# Reviewing a minibinder against a PIN family toxin

The target is a putative toxin-antitoxin system toxin component of the PIN family, from Chloroflexota.

Target sequence: MKVILDANVYVSYLLGRRSMGSVTQVVETCMANPQIELIVPPELLDEIRRTLLAKPYLRSRISSEDRTNLHDALVLIAHIPTPLAEILPLSRDPKDDYLLAHGLIEQVDYLVTGDDDLLALQRIDDLKIVSVPSFQSVLHNEIG

Starting minibinder: QSEDEEFEKLMDELYKKLKKKGYPDYYSIYNFLKKAYDEYKEEENSERKENMFKFLKNLLRRILKKL

All structures here, and every gain or loss in binding, come from computation, and none has been checked by experiment.

## Step 1: S28E/F55H

With S28E/F55H, predicted binding is much weaker. In the parent, here the starting design, S28 hydrogen-bonds to target D72 and lies against target N69, while F55 rests on target E28 and A32. The variant cannot be placed reliably on the target. A glutamate might repel D72, and histidine offers less nonpolar surface than phenylalanine, but the two effects cannot be separated.

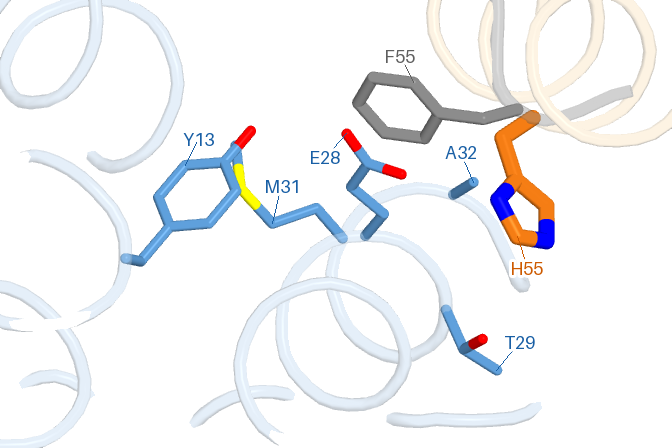
F55H near target Y13, E28, M31 and A32, with the old side chain gray, the new one orange and target residues blue. The close-ups each come from a single predicted structure, whose polar contacts are dashed; the text follows the consensus of the predictions, so the two can differ.

## Step 2: I63Q

I63Q is predicted to be harmful. The parent's isoleucine, on the binder's third helix, sits against target L76, whereas the glutamine variant has no trustworthy bound structure. A polar amide is probably a poor partner for that leucine.

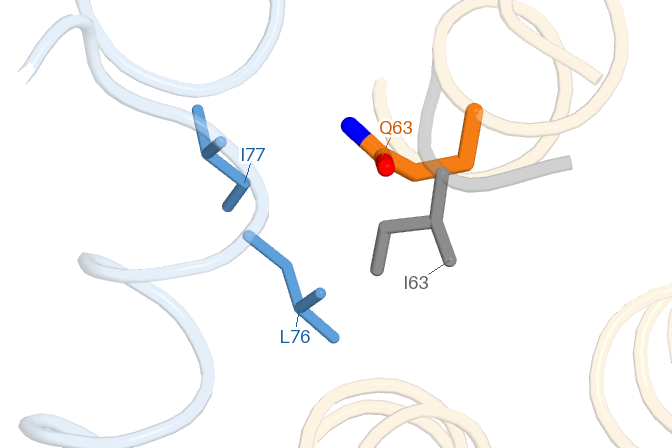
I63Q beside target L76 and I77.

## Step 3: F55Y/K66M

The F55Y/K66M variant is expected to be a weaker binder. Y55 keeps the phenylalanine's contacts with target E28 and A32, and M66 settles on target I77, which the lysine only grazed. However, binder L59 slips from target M31 and I77 to A32, and binder S28 leaves target N69. These shifts may outweigh the gains, which include binder F32 reaching target A73.

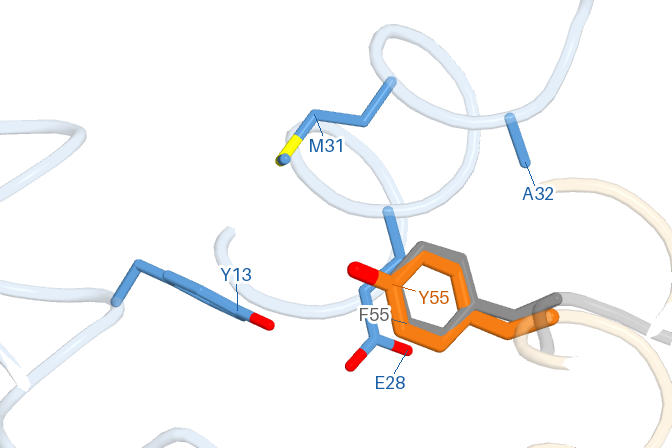
F55Y near target Y13, E28, M31 and A32.

## Step 4: I29A/N51Y

Predicted binding is much stronger with I29A/N51Y, and this variant becomes the parent. On the binder's second helix, A29 still touches target D72 and L76 despite its smaller size, and nearby F32 adds target A73. On the third helix, N51 had no lasting partner, but Y51 lies against target M20 and Q25 and hydrogen-bonds to target E28.

Alanine may let its helix sit closer, while tyrosine extends the interface with both a ring and a hydroxyl. Neither replacement is tried alone, so the credit belongs to the pair.

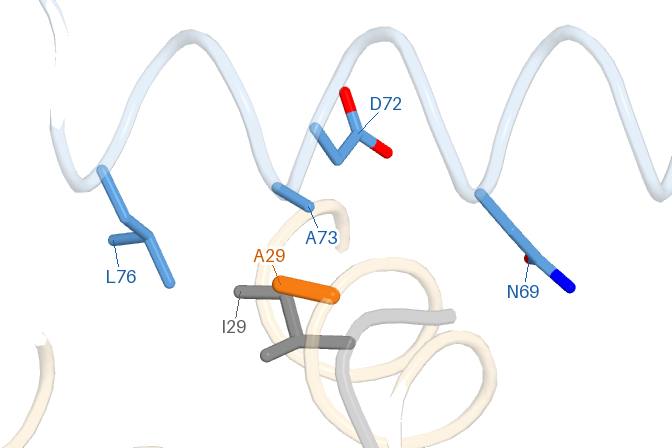
I29A facing target N69, D72, A73 and L76.

## Step 5: E39F/K66R

Together, E39F/K66R are predicted to be harmful. Binder E39 gives up a salt bridge with target R17, and the phenylalanine leans on target R18 instead. Binder R66 keeps the lysine's contact with target I77 and adds a hydrogen bond to the backbone of target L76, while binder F32 reaches R17. The lost charge pair may be worth more than these additions.

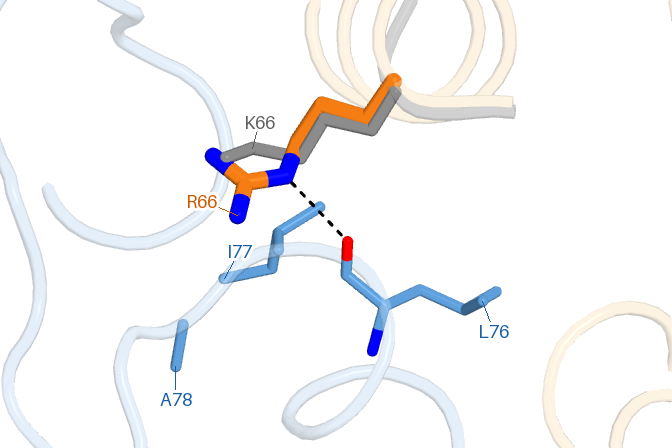
K66R near target L76, I77 and A78.

## Step 6: M11L

M11L is predicted to be harmless, with binding essentially unchanged. Neither side chain at this position on the binder's first helix makes steady contact with the target, so a neutral exchange of similar nonpolar residues is plausible. The parent keeps M11.

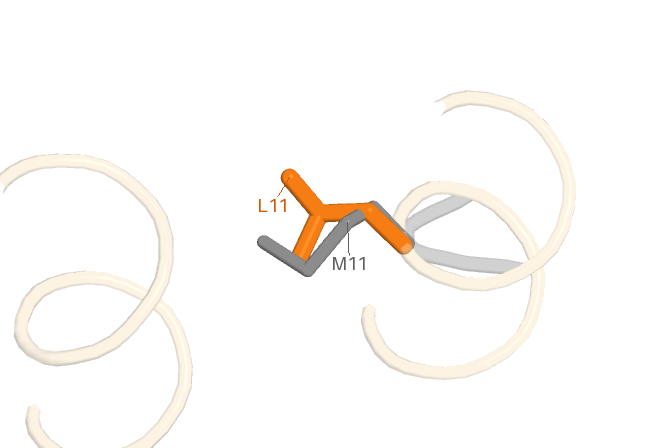
M11L, with no target residue close enough to be drawn.

## Step 7: L67A

L67A is expected to make a much weaker binder. The binder's last residue only brushes target L76 as leucine, and has no steady contact as alanine. So faint a contact does not explain so large a loss; the leucine may also support the binder's own fold.

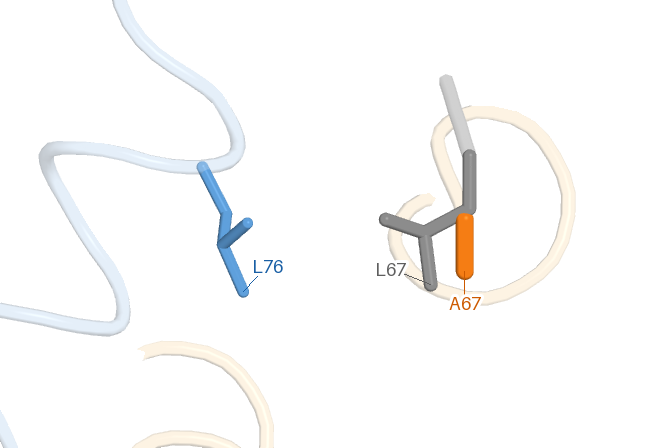
L67A near target L76.

## Step 8: E39I/R62D

For E39I/R62D, predicted binding is far weaker, and no dependable bound arrangement emerges. The parent's R62 hydrogen-bonds to the backbone of target C30, M31, N33 and I36, and lies against M31, A32, P34 and I77. Arginine suits the carbonyl oxygens exposed where a helix ends, whereas aspartate is short and cannot donate to them. E39I also removes the salt bridge to target R17, so both replacements may contribute.

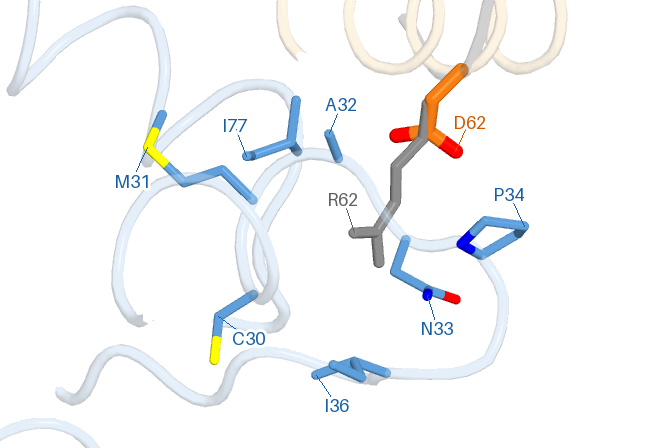
R62D beside target C30, M31, A32, N33, P34 and I36.

## Step 9: N31Y

N31Y is predicted to be harmful. On the binder's second helix, tyrosine only skims target N69, just as asparagine did, while binder I63 loses target L76. The ring finds no new partner, and the local contacts do not account for the loss.

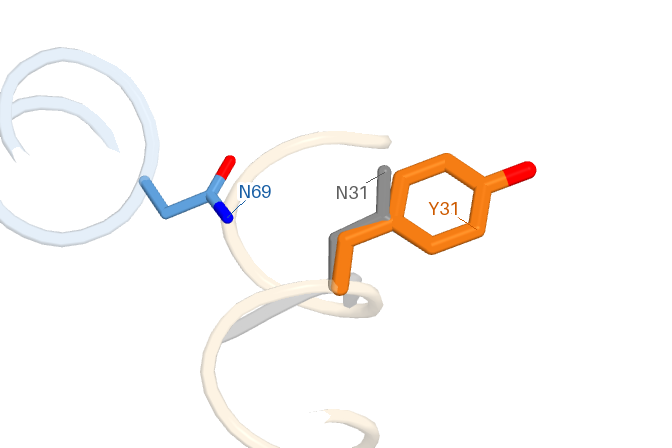
N31Y near target N69.

## Step 10: A36E/E39D

The binder carrying A36E/E39D is expected to be weaker. Its A36 made only glancing contact with target R17, and E36 brings a negative charge close to target E28. The shorter D39 forms a salt bridge with target R18 in place of R17. Repulsion, the change of partner or both could be responsible.

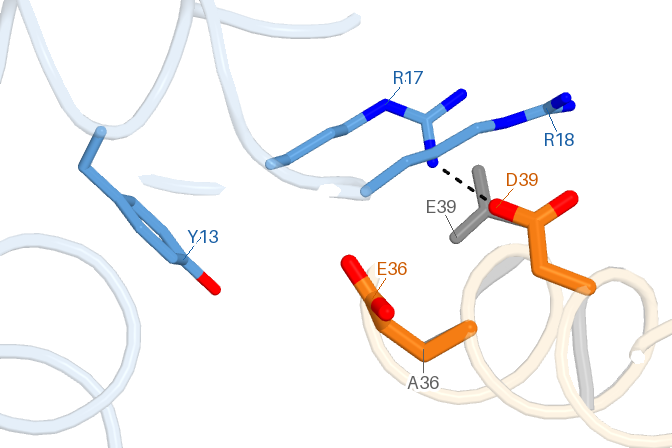
A36E and E39D near target Y13, R17 and R18.

## Step 11: Y26L/N31P

Predicted binding becomes much weaker with Y26L/N31P. The loop residue Y26 rested on target L76, but the leucine has no steady contact. P31 stays at the fringe of target N69, and binder S28 loses target T68 and D72, including its hydrogen bond. Binder Y30 and F32 now meet L76, suggesting that the second helix has shifted. Proline could distort that helix, though the missing tyrosine may matter too.

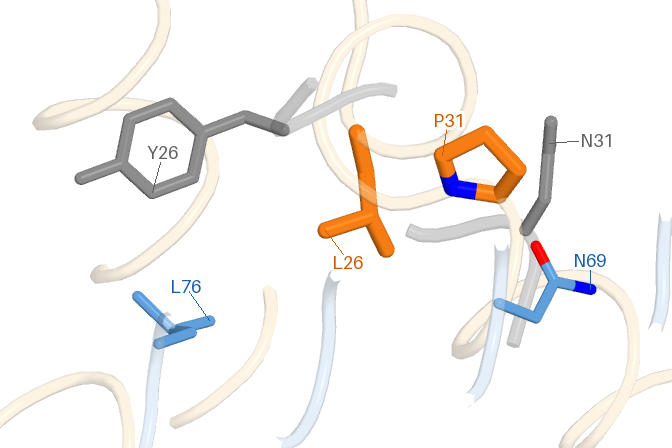
Y26L and N31P near target N69 and L76.

## Step 12: R62M/L67I

R62M/L67I is predicted to be very harmful. Methionine retains only the arginine's contact with target A32 and cannot supply its hydrogen bonds to the target backbone. I67 loses the light touch on target L76, binder A29 leaves target D72, and binder L59 leaves target M31. This fits an anchoring role for R62, but step 7 shows that changing L67 can be costly by itself.

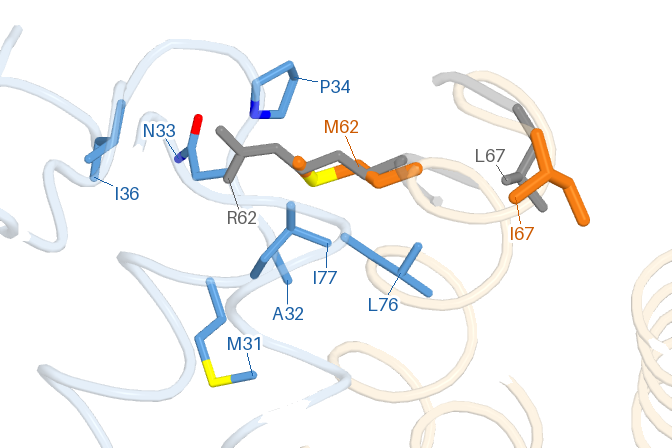
R62M and L67I near target M31, A32, N33, L76 and I77.

## Step 13: L56T

With L56T, predicted binding stays about the same. This third-helix position has no regular target partner as either leucine or threonine. Binder F32 picks up target R17 without evident benefit, and the parent keeps L56.

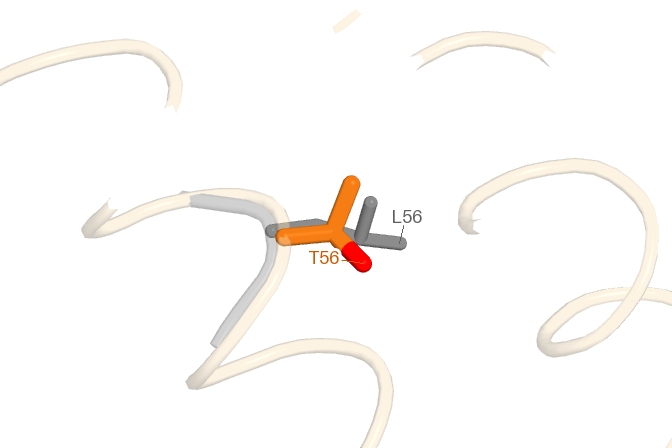
L56T, with no target residue near enough to be shown.

## Step 14: L59I/L67F

A much weaker binder is expected from L59I/L67F. Binder L59 spans target M31 and I77, while isoleucine, which branches closer to the backbone, touches M31 and A32 instead. F67 finds no steady partner. Binder N58 gains target A32, but R62 loses it and I63 loses target L76. The third helix seems sensitive to side-chain shape, although either replacement could be the cause.

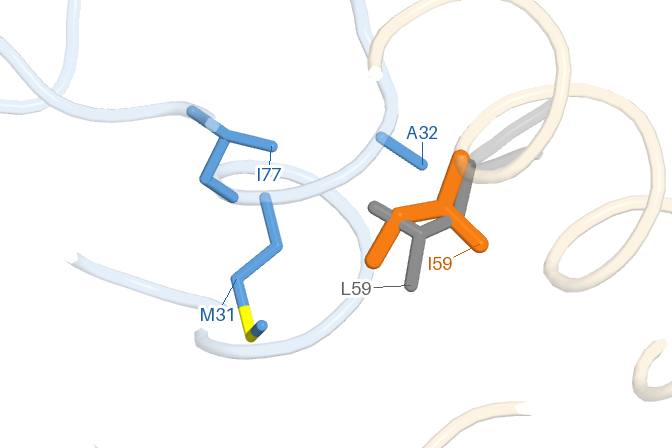
L59I facing target M31, A32 and I77.

## Step 15: S28L

S28L on its own is predicted to be very harmful. The parent's serine, early in the second helix, fits against target T68, N69 and D72 and hydrogen-bonds to D72. Leucine touches only D72, without that bond. Binder A29 also loses D72 and binder I63 loses target L76, as though the bulkier side chain holds the proteins apart.

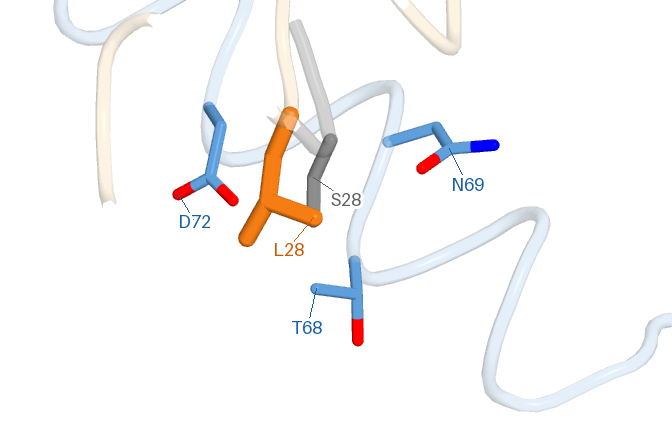
S28L beside target T68, N69 and D72.

## Step 16: S28G

S28G is expected to give a much stronger binder, and it is carried into the parent. The serine's packing on target T68, N69 and D72 goes, but glycine hydrogen-bonds to D72 through its backbone. Binder Y26 now reaches target V75, and binder A29 reaches target A73. Removing the side chain probably allows a closer approach, which also fits the losses with leucine and, less directly, glutamate.

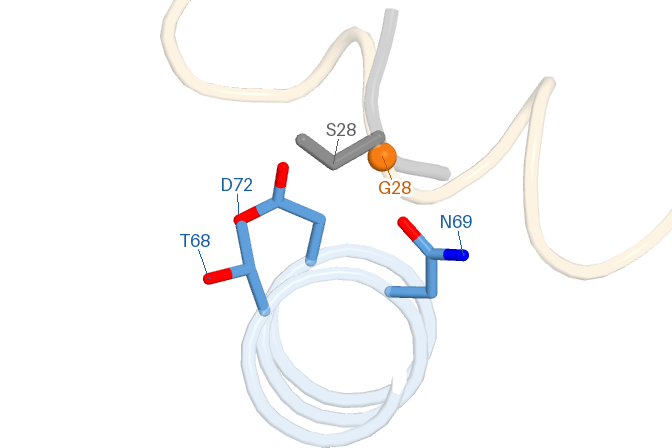
S28G beside target T68, N69 and D72.

## Step 17: Y26N/F32V

Predicted binding is far weaker for Y26N/F32V. Binder Y26 covered target D72, V75 and L76, and asparagine holds none of them. Binder F32 reached target Y13, M31, N69, L70 and A73, whereas valine keeps only N69. Binder Y27 gains a hydrogen bond to the backbone of target D72, but this apparently cannot make up for removing both rings. Their separate contributions remain unknown.

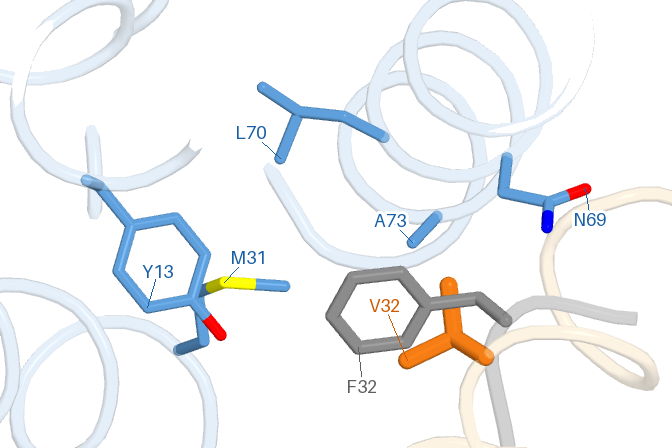
F32V facing target Y13, M31, N69, L70 and A73.

## The resulting design

The best design is the parent from step 16, carrying S28G/I29A/N51Y. It is expected to be a much stronger binder than the starting design, and its interface is modelled with confidence.

Final minibinder: QSEDEEFEKLMDELYKKLKKKGYPDYYGAYNFLKKAYDEYKEEENSERKEYMFKFLKNLLRRILKKL

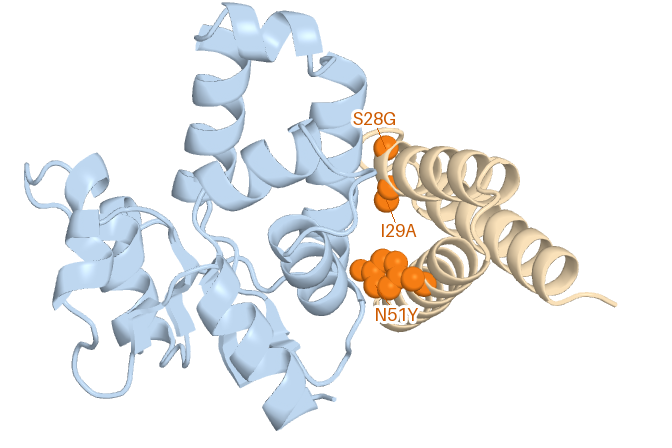
The whole final complex, with the target pale blue, the binder pale orange and the side chains that differ from the start as orange spheres.

## What this target wants from a binder

Against the target helix bearing D72 and L76, the predictions favor small residues flanked by aromatic ones. Glycine at binder position 28 has the clearest support, and alanine at 29 is favored together with tyrosine at 51. Binder Y26 covers target V75 and L76, while binder F32 reaches between target M31 and L70; both are replaced only in pairs, always with a predicted loss.

On the binder's third helix, the predictions favor Y51 against target M20 and E28, F55 over target A32, and nonpolar L59 and I63 against the patch formed by target M31, L76 and I77. Binder R62 appears to anchor this helix to the target backbone from C30 to I36. The terminal L67 is worth keeping despite its marginal contact. At the charged edge, binder K35 pairs with target D66 and binder E39 with target R17 and R18, although neither is tested alone.

The predictions argue against bulk at binder position 28, tyrosine at 31, glutamine at 63 and alanine at 67. Paired replacements also counsel against proline at 31, an acid at 36 and giving up arginine at 62. Positions 11 and 56 tolerate the replacements tried but offer no predicted gain.